# Side-chain edits to a nanobody against a bacterial ABC transporter related protein

The target is a bacterial ABC transporter related protein, possibly a single domain of it: MAFSMKDVHFALGETSILEDINIDLPPGRIYGILGPNGSGKSTWLDLLIRHRVPQQGMVEYNGHPLGSYSRKQISKEMALVPQDYRLNFPFQVLEVLLMGRYPFLPRFASPGSRDLDIVREVMQKTGLEKFQDRMVTELSGGERQRVVFARALVQDTPVLILDEATASLDIKHGLHLLSLVRQKNQQARTTVFSVFQDINLAAAFCSHIIFFKQGRILLHGPTTEVLTPQNLERVFDVRAKVYFDDYAQSTQVVFKV

The starting binder is a nanobody (VHH) of 125 residues: EVQLVESGGGLVQPGGSLRLSCAASRFTIIEYDMYWVRQAPGKGLEWVSEIEDDLGTIKYPDSVKGRFTISRDNAKNTLYLQMNSLRPEDTAVYYCAAINWSLYLQLPPGGFNYRGQGTLVTVSS

Backbone model:
């Protein structure tokens, strides 16, 4: 089991954010996290990467309490692409990508030839080669997000977490980066958790969906089983038509304005 | 505004002992991987000991294993290095240093988030 959550609660001061979370998450799947804004999705991701610790309950990773892992050990197991990351320091694109290798290096060691090969491959795949010497502070928001995404790919971890990671990208770059994540899942069985606003992207990309509402996991399962008109109404209070689309080779959702 | 201040260095005979202290201000040491590193005259930095964040896992290179002991006092927010059976090759400036892995994109390549100014240890007859 990649993750297991038992009786998990989380609050900020007096405000309950997550309540009674119970879920088992097998490895090697692409999980889509859907739900209304403010339903607790990003906070739930923060618990998976131990950026936040629950007030009640237990989070396990690979059968062990998440709290028993050091932060360095977590950086070898998990990579995060946050929704809106600001690069506030003057590094070149190449230098930022190299940061993805540092959890794996002995102290005071320089990146070796293997680390450099990983960085070059990811730069080629993400289309960042022509930017490698450019300062990240000079990039557009979309270009910076591609750099942050690439750094996470360079990290090459068993778990990859995407918090609306393509929302700021044009459709071409967004779809391309998701295709790279799918390749990593297929080739290395990388476990993926991705928050989406676009339900059709989640349906096309994810094998399993987790629906959040009001700080709780309302339901979860295979995309084809849980993405139904009834469940969309429960979660989002909207009516929808759901069908399989031969072009997308996935379940798709249509809303009426 | 974050400061790491090393103390306890000095002149000691071979086979002697010293205890180094590193007082931290404006951050909590258990939130960081804490290190002792040293620089001998004319040489690069060498890692000497590590204590991981709140888990407290301790590591040493073979060159000092069994002779040096890292510890911390969380109430005083202070890191220590007990150095026993000192040898002339242990002569160096000793620094304490900190890394916070939870801030992964803020970490300079190959560096520490914070490092003190150092304290000189001389092992000589």
């Amino acid at each position: 089991m990649a993750f297991s959550m038992k009786d998990v609660h989380f609050a900020l001061g007096e405000t309950s954010i997550l309540e009674d979370i119970n879920i088992d998450l097998p490895p090697g799947r692409i999980y889509g996290i859907l739900g209304p804004n403010g339903s607790g999705k990003s906070t739930w991701l923060d618990l998976l990467i131990r950026h936040r610790v629950p007030q009640q309950g237990m989070v396990e990773y690979n059968g062990h309490p998440l709290g028993s892992y050091s932060r360095k050990q977590i950086s070898k197991e998990m990579a995060l692409v946050p929704q809106d990351y600001r690069l506030n320091f003057p590094f070149q694109v190449l230098e930022v990508l190299l940061m993805g290798r540092y959890p794996f290096l002995p102290r005071f060691a320089s990146p070796g030839s293997r680390d450099l090969d990983i960085v070059r491959e990811v730069m080629q795949k993400t289309g960042l080669e022509k930017f490698q010497d450019r300062m990240v502070t000079e990039l557009s928001g979309g270009e910076r997000q591609r750099v942050v995404f690439a750094r996470a790919l360079v990290q090459d971890t068993p778990v990859l977490i995407l918090d609306e990671a393509t929302a700021s990208l044009d459709i071409k770059h967004g779809l391309h980066l998701l295709s790279l994540v799918r390749q990593k899942n297929q080739q290395a069985r990388t476990t993926v958790f991705s928050v989406f606003q676009d339900i059709n992207l989640a349906a096309a990309f994810c094998s399993h969906i987790i629906f959040f509402k009001q700080g709780r996991i309302l339901l979860h399962g295979p995309t084809t089983e849980v993405l139904t008109p009834q469940n969309l109404e429960r979660v989002f209070d909207v009516r929808a038509k759901v069908y399989f689309d031969d072009y997308a080779q996935s379940t798709q959702v249509v809303f009426k304005v | 505004e974050v400061q790491l201040v090393e103390s306890g260095g000095g002149l000691v005979q071979p086979g002697g002992s010293l205890r180094l202290s590193c007082a931290a201000s404006r951050f909590t040491i258990i939130e960081y991987d804490m290190y002792w590193v040293r620089q001998a005259p004319g040489k690069g930095l060498e890692w000497v000991s590590e204590i991981e964040d709140d888990l407290g896992t301790i590591k040493y290179p073979d060159s000092v294993k069994g002779r040096f002991t890292i510890s911390r006092d969380n109430a005083k927010n202070t890191l220590y290095l007990q150095m026993n059976s000192l040898r002339p090759e242990d002569t160096a400036v000793y620094y304490c240093a900190a890394i916070n892995w939870s801030l992964y994109l803020q970490l300079p390549p190959g560096g520490f988030n914070y490092r003190g100014q150092g304290t000189l240890v001389t092992v000589s007859s």

The site spans helices, strands and loops of the target and mixes charged, polar and hydrophobic side chains. Of the nanobody's three binding loops, CDR1 starts out against target Arg107, and CDR2 lies along target Ser68 to Arg71. CDR3 reaches from target Arg71 to an aromatic surface that includes Tyr85, Phe91 and Tyr102, while the nanobody's framework meets target Phe108.

Numbering is sequential along each chain and follows no antibody scheme. All structures and outcomes described here are computed predictions, not experimental measurements.

## p.Leu55Lys + p.Gln106Val

With these edits in CDR2 and CDR3, predicted affinity falls below that of the starting design. Binder Leu55 originally rests against target Ser68, Tyr69 and Ser70, and binder Gln106 against target Phe89. The mutant cannot be placed reliably, so its contacts are unknown, and either edit could be responsible.

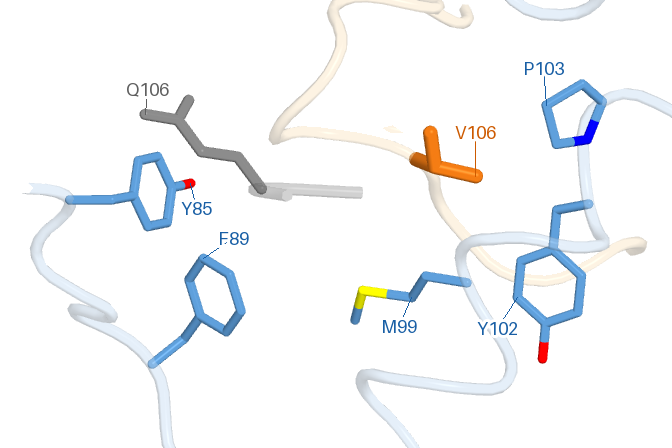
The p.Gln106Val edit is laid onto the earlier pose, with the old side chain gray, the new one orange and target residues, including Tyr85 and Phe89, blue. Dashes in these pictures mark polar contacts in a single prediction; the text counts only contacts that most of the models share.

## p.Gly110Asp

Introducing aspartate at this CDR3 position leaves predicted affinity about level, and the edit is not kept. The glycine only grazes target Tyr102, and the aspartate only grazes target Phe108. The added charge appears to find no partner.

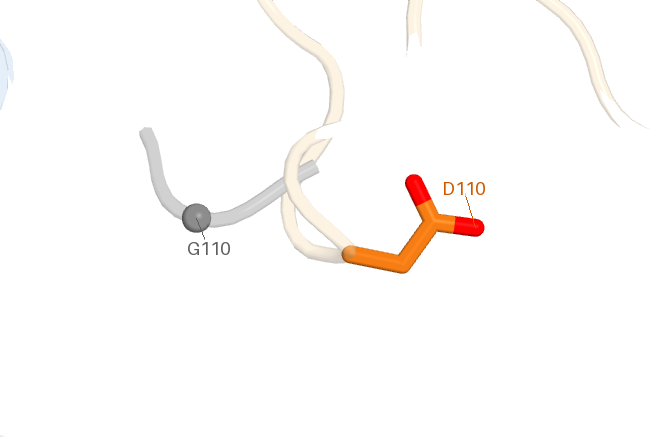
The p.Gly110Asp edit is shown with the old binder laid onto the new pose and no target residue near enough to draw.

## p.Glu52Ser + p.Trp101Asp

Predicted affinity falls for this CDR2 and CDR3 pair. Binder Glu52 hardly reaches target Ser70, whereas binder Trp101 lies against target Arg71, Lys72, Tyr102 and Pro103. Exchanging a broad ring for a small acid plausibly sacrifices that packing, although the pose is uncertain and the edits are not separated.

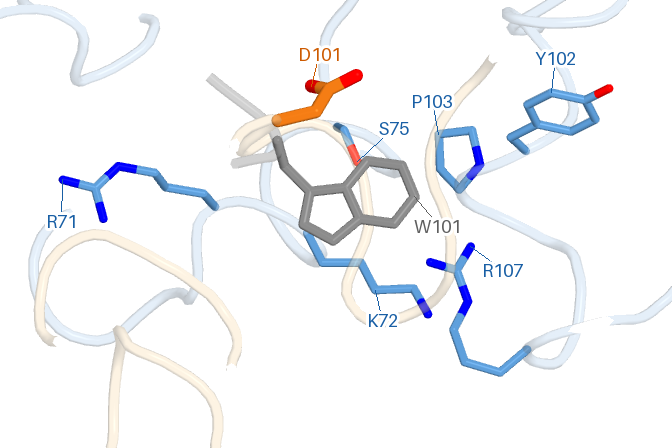
The p.Trp101Asp edit is laid onto the earlier pose beside target Arg71, Lys72, Tyr102 and Pro103.

## p.Leu55Tyr

When tyrosine alone replaces this CDR2 leucine, predicted affinity falls. No dependable pose emerges to show what becomes of the contact with target Ser68 to Ser70. A compact aliphatic side chain may fit here better than a bulky ring or the long lysine tried earlier.

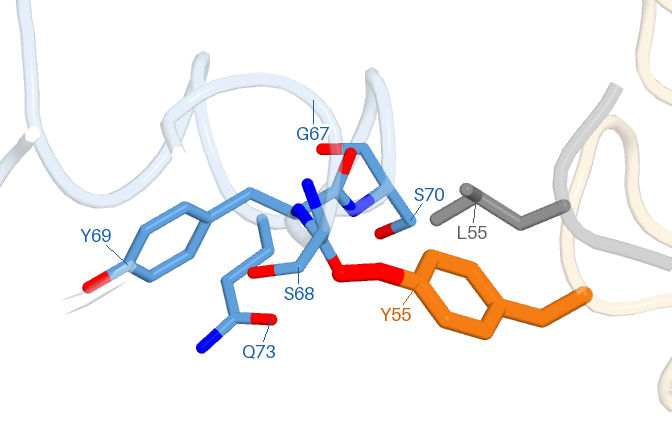
The p.Leu55Tyr edit appears beside target Ser68, Tyr69 and Ser70.

## p.Trp101Tyr + p.Gln106Glu

These two CDR3 edits bring a fall in predicted affinity. One shrinks the ring that meets target Arg71, Lys72, Tyr102 and Pro103, and the other puts a charge on a side chain that meets target Phe89. Either could be costly, but the modelled placement is too uncertain to say.

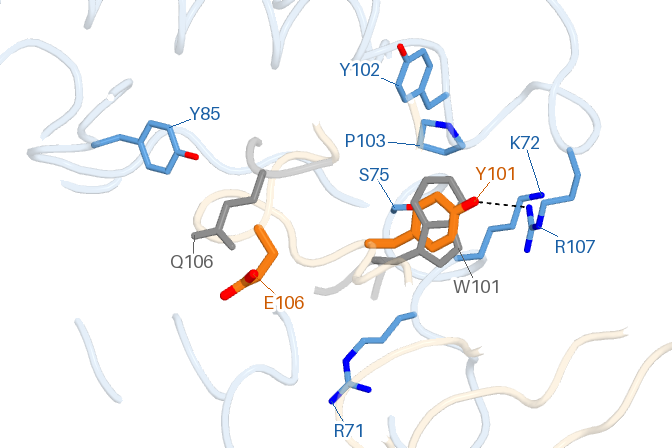
The edits p.Trp101Tyr + p.Gln106Glu are shown with target Arg71, Lys72, Tyr85 and Tyr102.

## p.Ile30Leu + p.Glu52Asp

This mutant carries conservative edits in CDR1 and CDR2, and its predicted affinity falls. Binder Ile30 and Glu52 only brush target Arg71 and Ser70, respectively, and the mutant has no trustworthy pose. Such marginal contacts do not explain the loss.

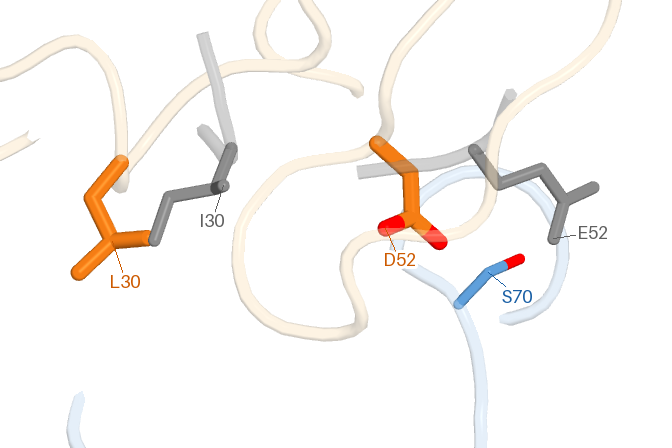
The edits p.Ile30Leu + p.Glu52Asp are drawn with target Ser70.

## p.Ile99Pro + p.Leu105Gln

Predicted affinity falls with this CDR3 pair, leaving the starting sequence as the best design so far. There, binder Ile99 contacts target Arg107, and binder Leu105 contacts target Tyr85 and Arg151. Proline may distort the base of the loop and glutamine may weaken nonpolar packing, but no reliable pose is available to test either idea.

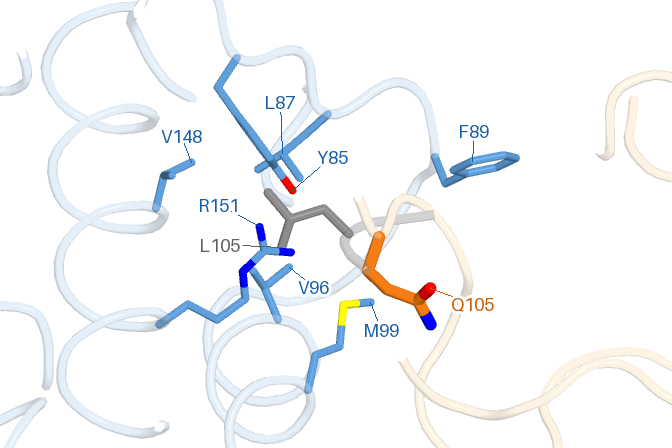
The p.Leu105Gln edit is shown among target Tyr85, Leu87, Met99 and Arg151.

## p.Tyr104Arg

With arginine at this CDR3 position, predicted affinity rises sharply, and the mutant becomes the best design so far. The tyrosine only skims target Met99 and Arg151. Arginine instead forms salt bridges with target Asp46 and Asp163 and lies against His51 and Leu80. Its length and positive tip probably account for the gain by letting one side chain engage both acids.

The surrounding interface also shifts. Binder Asp54 gains a salt bridge to target Arg71, and binder Leu103 settles against target Ile49 and Ser75. Binder Tyr35, Leu45 and Leu55 lose their respective contacts with target Arg107, Phe108 and Tyr69.

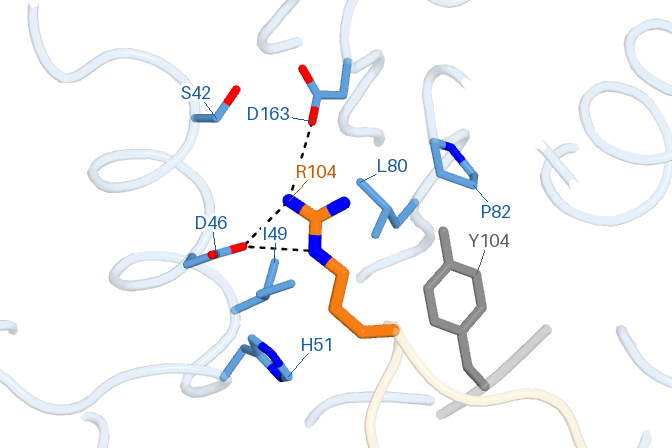
The p.Tyr104Arg edit is shown with the old binder laid onto the new pose, near target Asp46, His51, Leu80 and Asp163.

## p.Asp53Asn + p.Gly110Ala

Made on the Arg104 design, these edits lower predicted affinity and are discarded. Binder Asp53 in CDR2 forms a salt bridge with target Arg71, which neutral asparagine scarcely contacts. The backbone hydrogen bond from binder Gly110 to target Tyr102 also disappears, although binder Pro109 gains one to the same residue. That compensation makes the lost charge the likelier cause, without proving it.

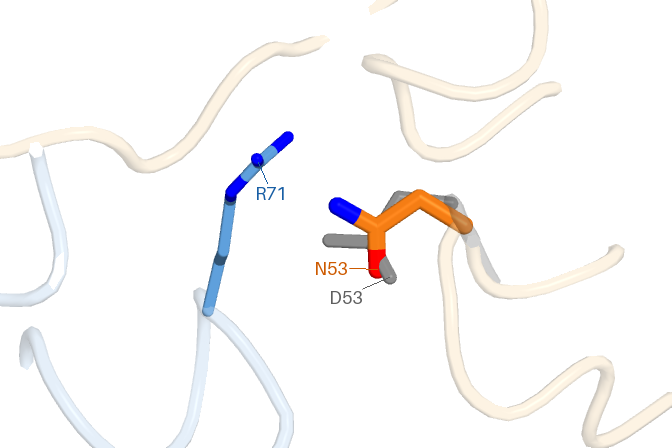
The p.Asp53Asn edit is drawn beside target Arg71.

## p.Ser102Asp + p.Leu105Glu

Predicted affinity rises when these two acids enter CDR3, and both are carried forward. Binder Asp102 keeps the serine's hydrogen bond to target His51, adds packing against His51 and Arg71, and forms a salt bridge with Arg71. Binder Leu55 also regains target Tyr69. Neither leucine nor glutamate at binder position 105 holds a lasting contact in this pose. The contacts therefore point to Asp102, though it is not tested alone.

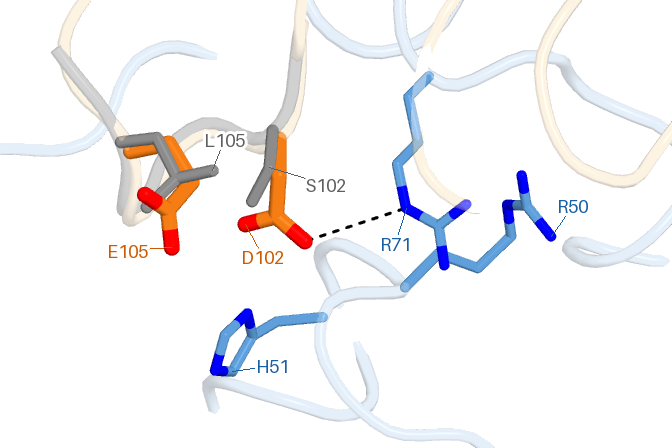
The edits p.Ser102Asp + p.Leu105Glu appear with target Arg50, His51 and Arg71.

## p.Gln106Met + p.Phe112Ile

Together these CDR3 edits raise predicted affinity and join the best design so far. Binder Gln106 hydrogen-bonds to the backbone of target Arg86, whereas methionine nestles among target Tyr85, Leu87, Phe91 and Met99, a surface suited to a flexible nonpolar chain. Binder Ile112 retains the phenylalanine's contact with target Phe108. Binder Ile99 now meets that ring too, and binder Gly110 makes a backbone hydrogen bond to target Tyr102. Improved packing at either location could underlie the gain.

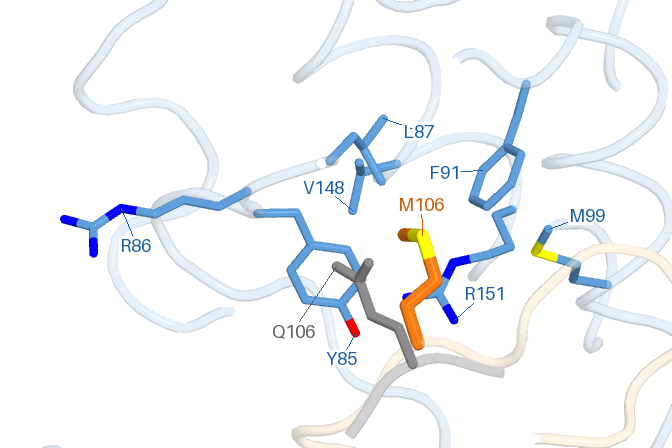
The p.Gln106Met edit is shown among target Tyr85, Arg86, Leu87, Phe91 and Met99.

## p.Asp53Tyr + p.Trp101Tyr

With tyrosine at both positions, predicted affinity falls. Binder Asp53 by now forms salt bridges with target Arg50 and Arg71 and a hydrogen bond to the Arg71 backbone, while its replacement merely leans on Arg71. Binder Tyr101 keeps target Arg71 and Lys72 but loses Tyr102 and Pro103, and binder Glu52 parts from target Ser70. New contacts from binder Asp54 to target Arg50, Ser70 and the Arg71 backbone apparently do not compensate.

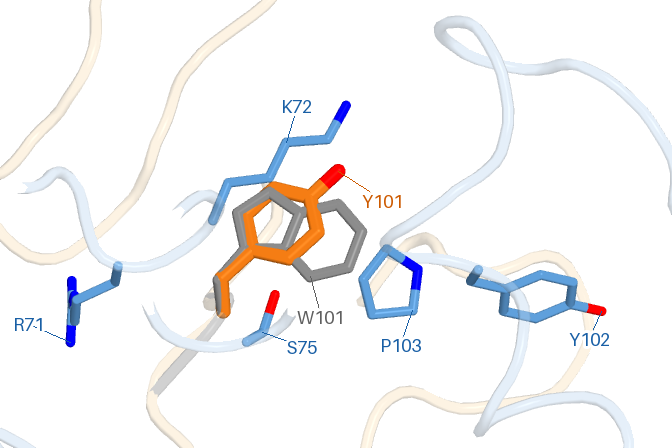
The p.Trp101Tyr edit is drawn with target Arg71, Lys72, Tyr102 and Pro103.

## p.Asp102Glu

Lengthening this CDR3 acid by one methylene makes predicted affinity fall, so aspartate stays. Glutamate preserves the hydrogen bond and packing with target His51 and the salt bridge to target Arg71, but no longer packs against that arginine. Since the charge is unchanged, the shorter side chain probably offers the closer fit.

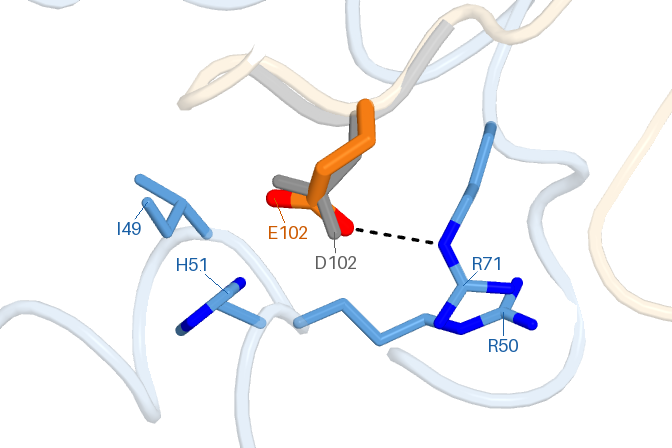
The p.Asp102Glu edit appears beside target Arg50, His51 and Arg71.

## p.Trp101Tyr + p.Met106Gln

Predicted affinity is essentially unchanged in this mutant, which is not adopted. Binder Tyr101 again gives up target Tyr102 and Pro103. The restored binder Gln106 trades the methionine's hydrophobic cluster for packing on target Tyr85 and Phe89 and a hydrogen bond to the Arg86 backbone. Binder Glu52 and Asp53 gain contacts with target Ser70. Methionine thus seems dispensable, which cautions against crediting it alone for the earlier rise.

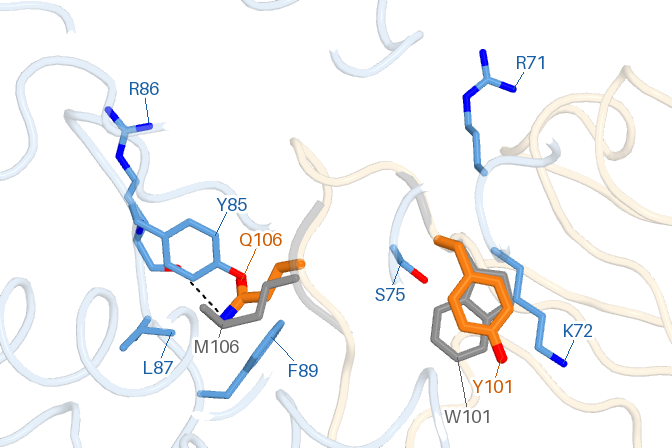
The edits p.Trp101Tyr + p.Met106Gln are shown with target Arg71, Lys72, Tyr85, Arg86 and Phe89.

## p.Trp101Tyr

On its own, this edit holds predicted affinity about steady, and tryptophan is retained. The smaller ring covers target Arg71 and Lys72 without reaching Tyr102 and Pro103. Meanwhile target Ser70 gains a hydrogen bond from binder Glu52 and packing from binder Asp53, perhaps offsetting the loss.

This result implicates p.Asp53Tyr in the fall seen when the two are combined. It also casts suspicion on p.Gln106Glu, though less firmly, because that edit is made on the starting design.

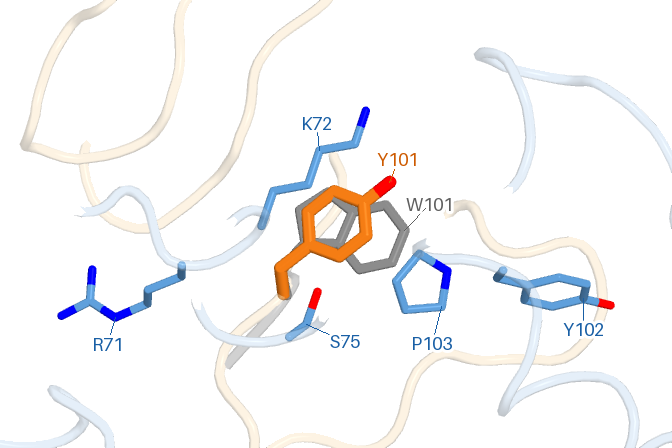
The single edit p.Trp101Tyr is shown near target Arg71, Lys72, Ser75, Tyr102 and Pro103.

## p.Glu50Asp

Shortening this CDR2 acid makes no appreciable difference to predicted affinity, and glutamate remains. Both side chains form a salt bridge with target Arg107, and aspartate also rests against it. This charge pair seems to tolerate either length.

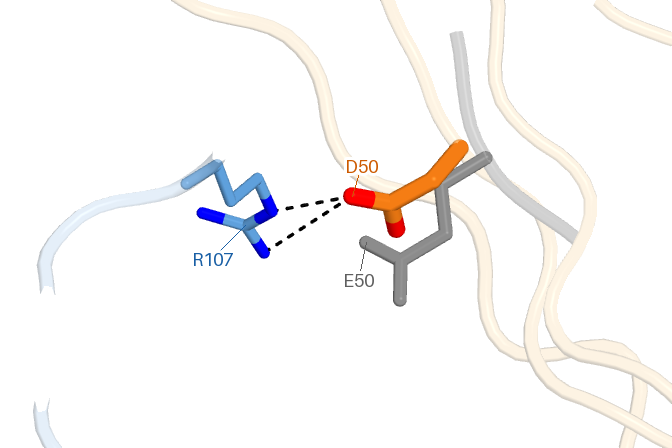
The p.Glu50Asp edit is drawn beside target Arg107.

## p.Arg104Trp + p.Ile112Met

Predicted affinity falls steeply with these CDR3 edits, and neither is kept. Tryptophan lies against target Ile49 and His51 but cannot replace the arginine's salt bridges to Asp46 and Asp163. Binder Asp53 and Asp54 also lose their bridges to target Arg50, and binder Glu52 loses target Ser70. Binder Met112 still contacts target Phe108, so the missing arginine is the more probable cause, consistent with the large effect of introducing it alone.

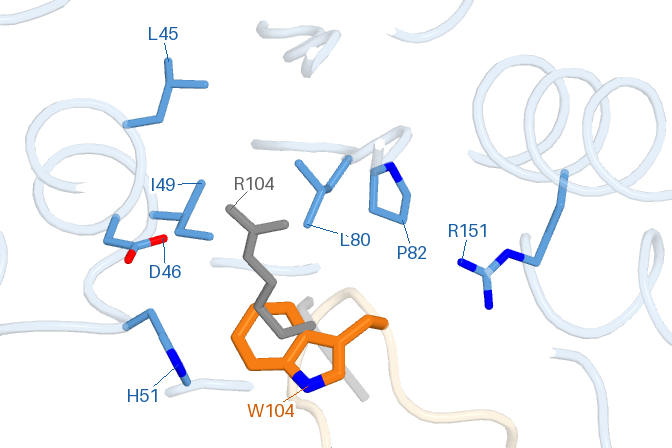
The p.Arg104Trp edit appears among target Asp46, Ile49, His51 and Leu80.

## The resulting design

The best design overall carries p.Ser102Asp + p.Tyr104Arg + p.Leu105Glu + p.Gln106Met + p.Phe112Ile. Its predicted affinity is far above that of the starting nanobody, and its interface is modelled with confidence.

Its sequence is: EVQLVESGGGLVQPGGSLRLSCAASRFTIIEYDMYWVRQAPGKGLEWVSEIEDDLGTIKYPDSVKGRFTISRDNAKNTLYLQMNSLRPEDTAVYYCAAINWDLREMLPPGGINYRGQGTLVTVSS

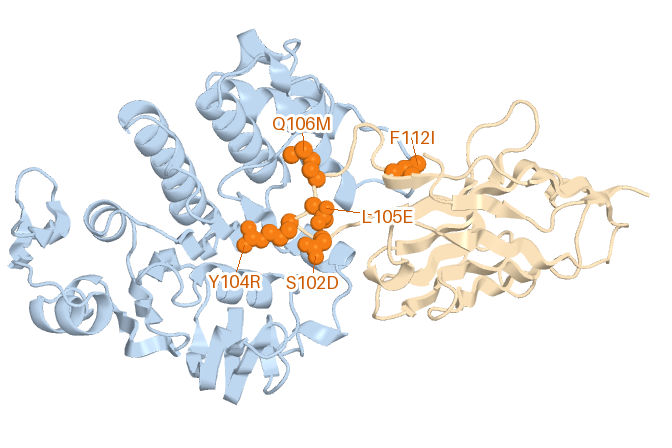
The whole final complex shows the target in pale blue, the binder in pale orange and the side chains that differ from the start as orange spheres.

## What the target wants from a binder

The predictions chiefly favor charges matched to each part of the site. The clearest preference is for arginine at binder position 104, reaching target Asp46 and Asp163. Around target Arg50, His51 and Arg71 they favor acids, particularly aspartates at binder positions 53 and 102, with Asp54 adding further salt bridges. Either acid serves at binder position 50, opposite target Arg107.

The modelled packing allows more latitude. In the improved design, binder position 101 accepts tryptophan or tyrosine, and position 106 accepts methionine or, at least alongside Tyr101, glutamine. Leucine is favored at binder position 55, and binder Leu103 covers target Ile49, Ser75 and Met78 to Leu80. Target Phe108 is enclosed by binder Tyr35, Val37, Trp47, Ala97, Ile99 and Ile112, which suggests keeping that face hydrophobic. The separate contributions of binder Glu105 and Ile112 remain unresolved.

The predictions argue against the aromatic residues tried at binder positions 53, 55 and 104, and against the longer acid at 102. On the weaker evidence of paired edits, they also discourage neutralizing binder Asp53, replacing the ring at 101 with a small acid, and placing proline at 99 or glutamate at 106.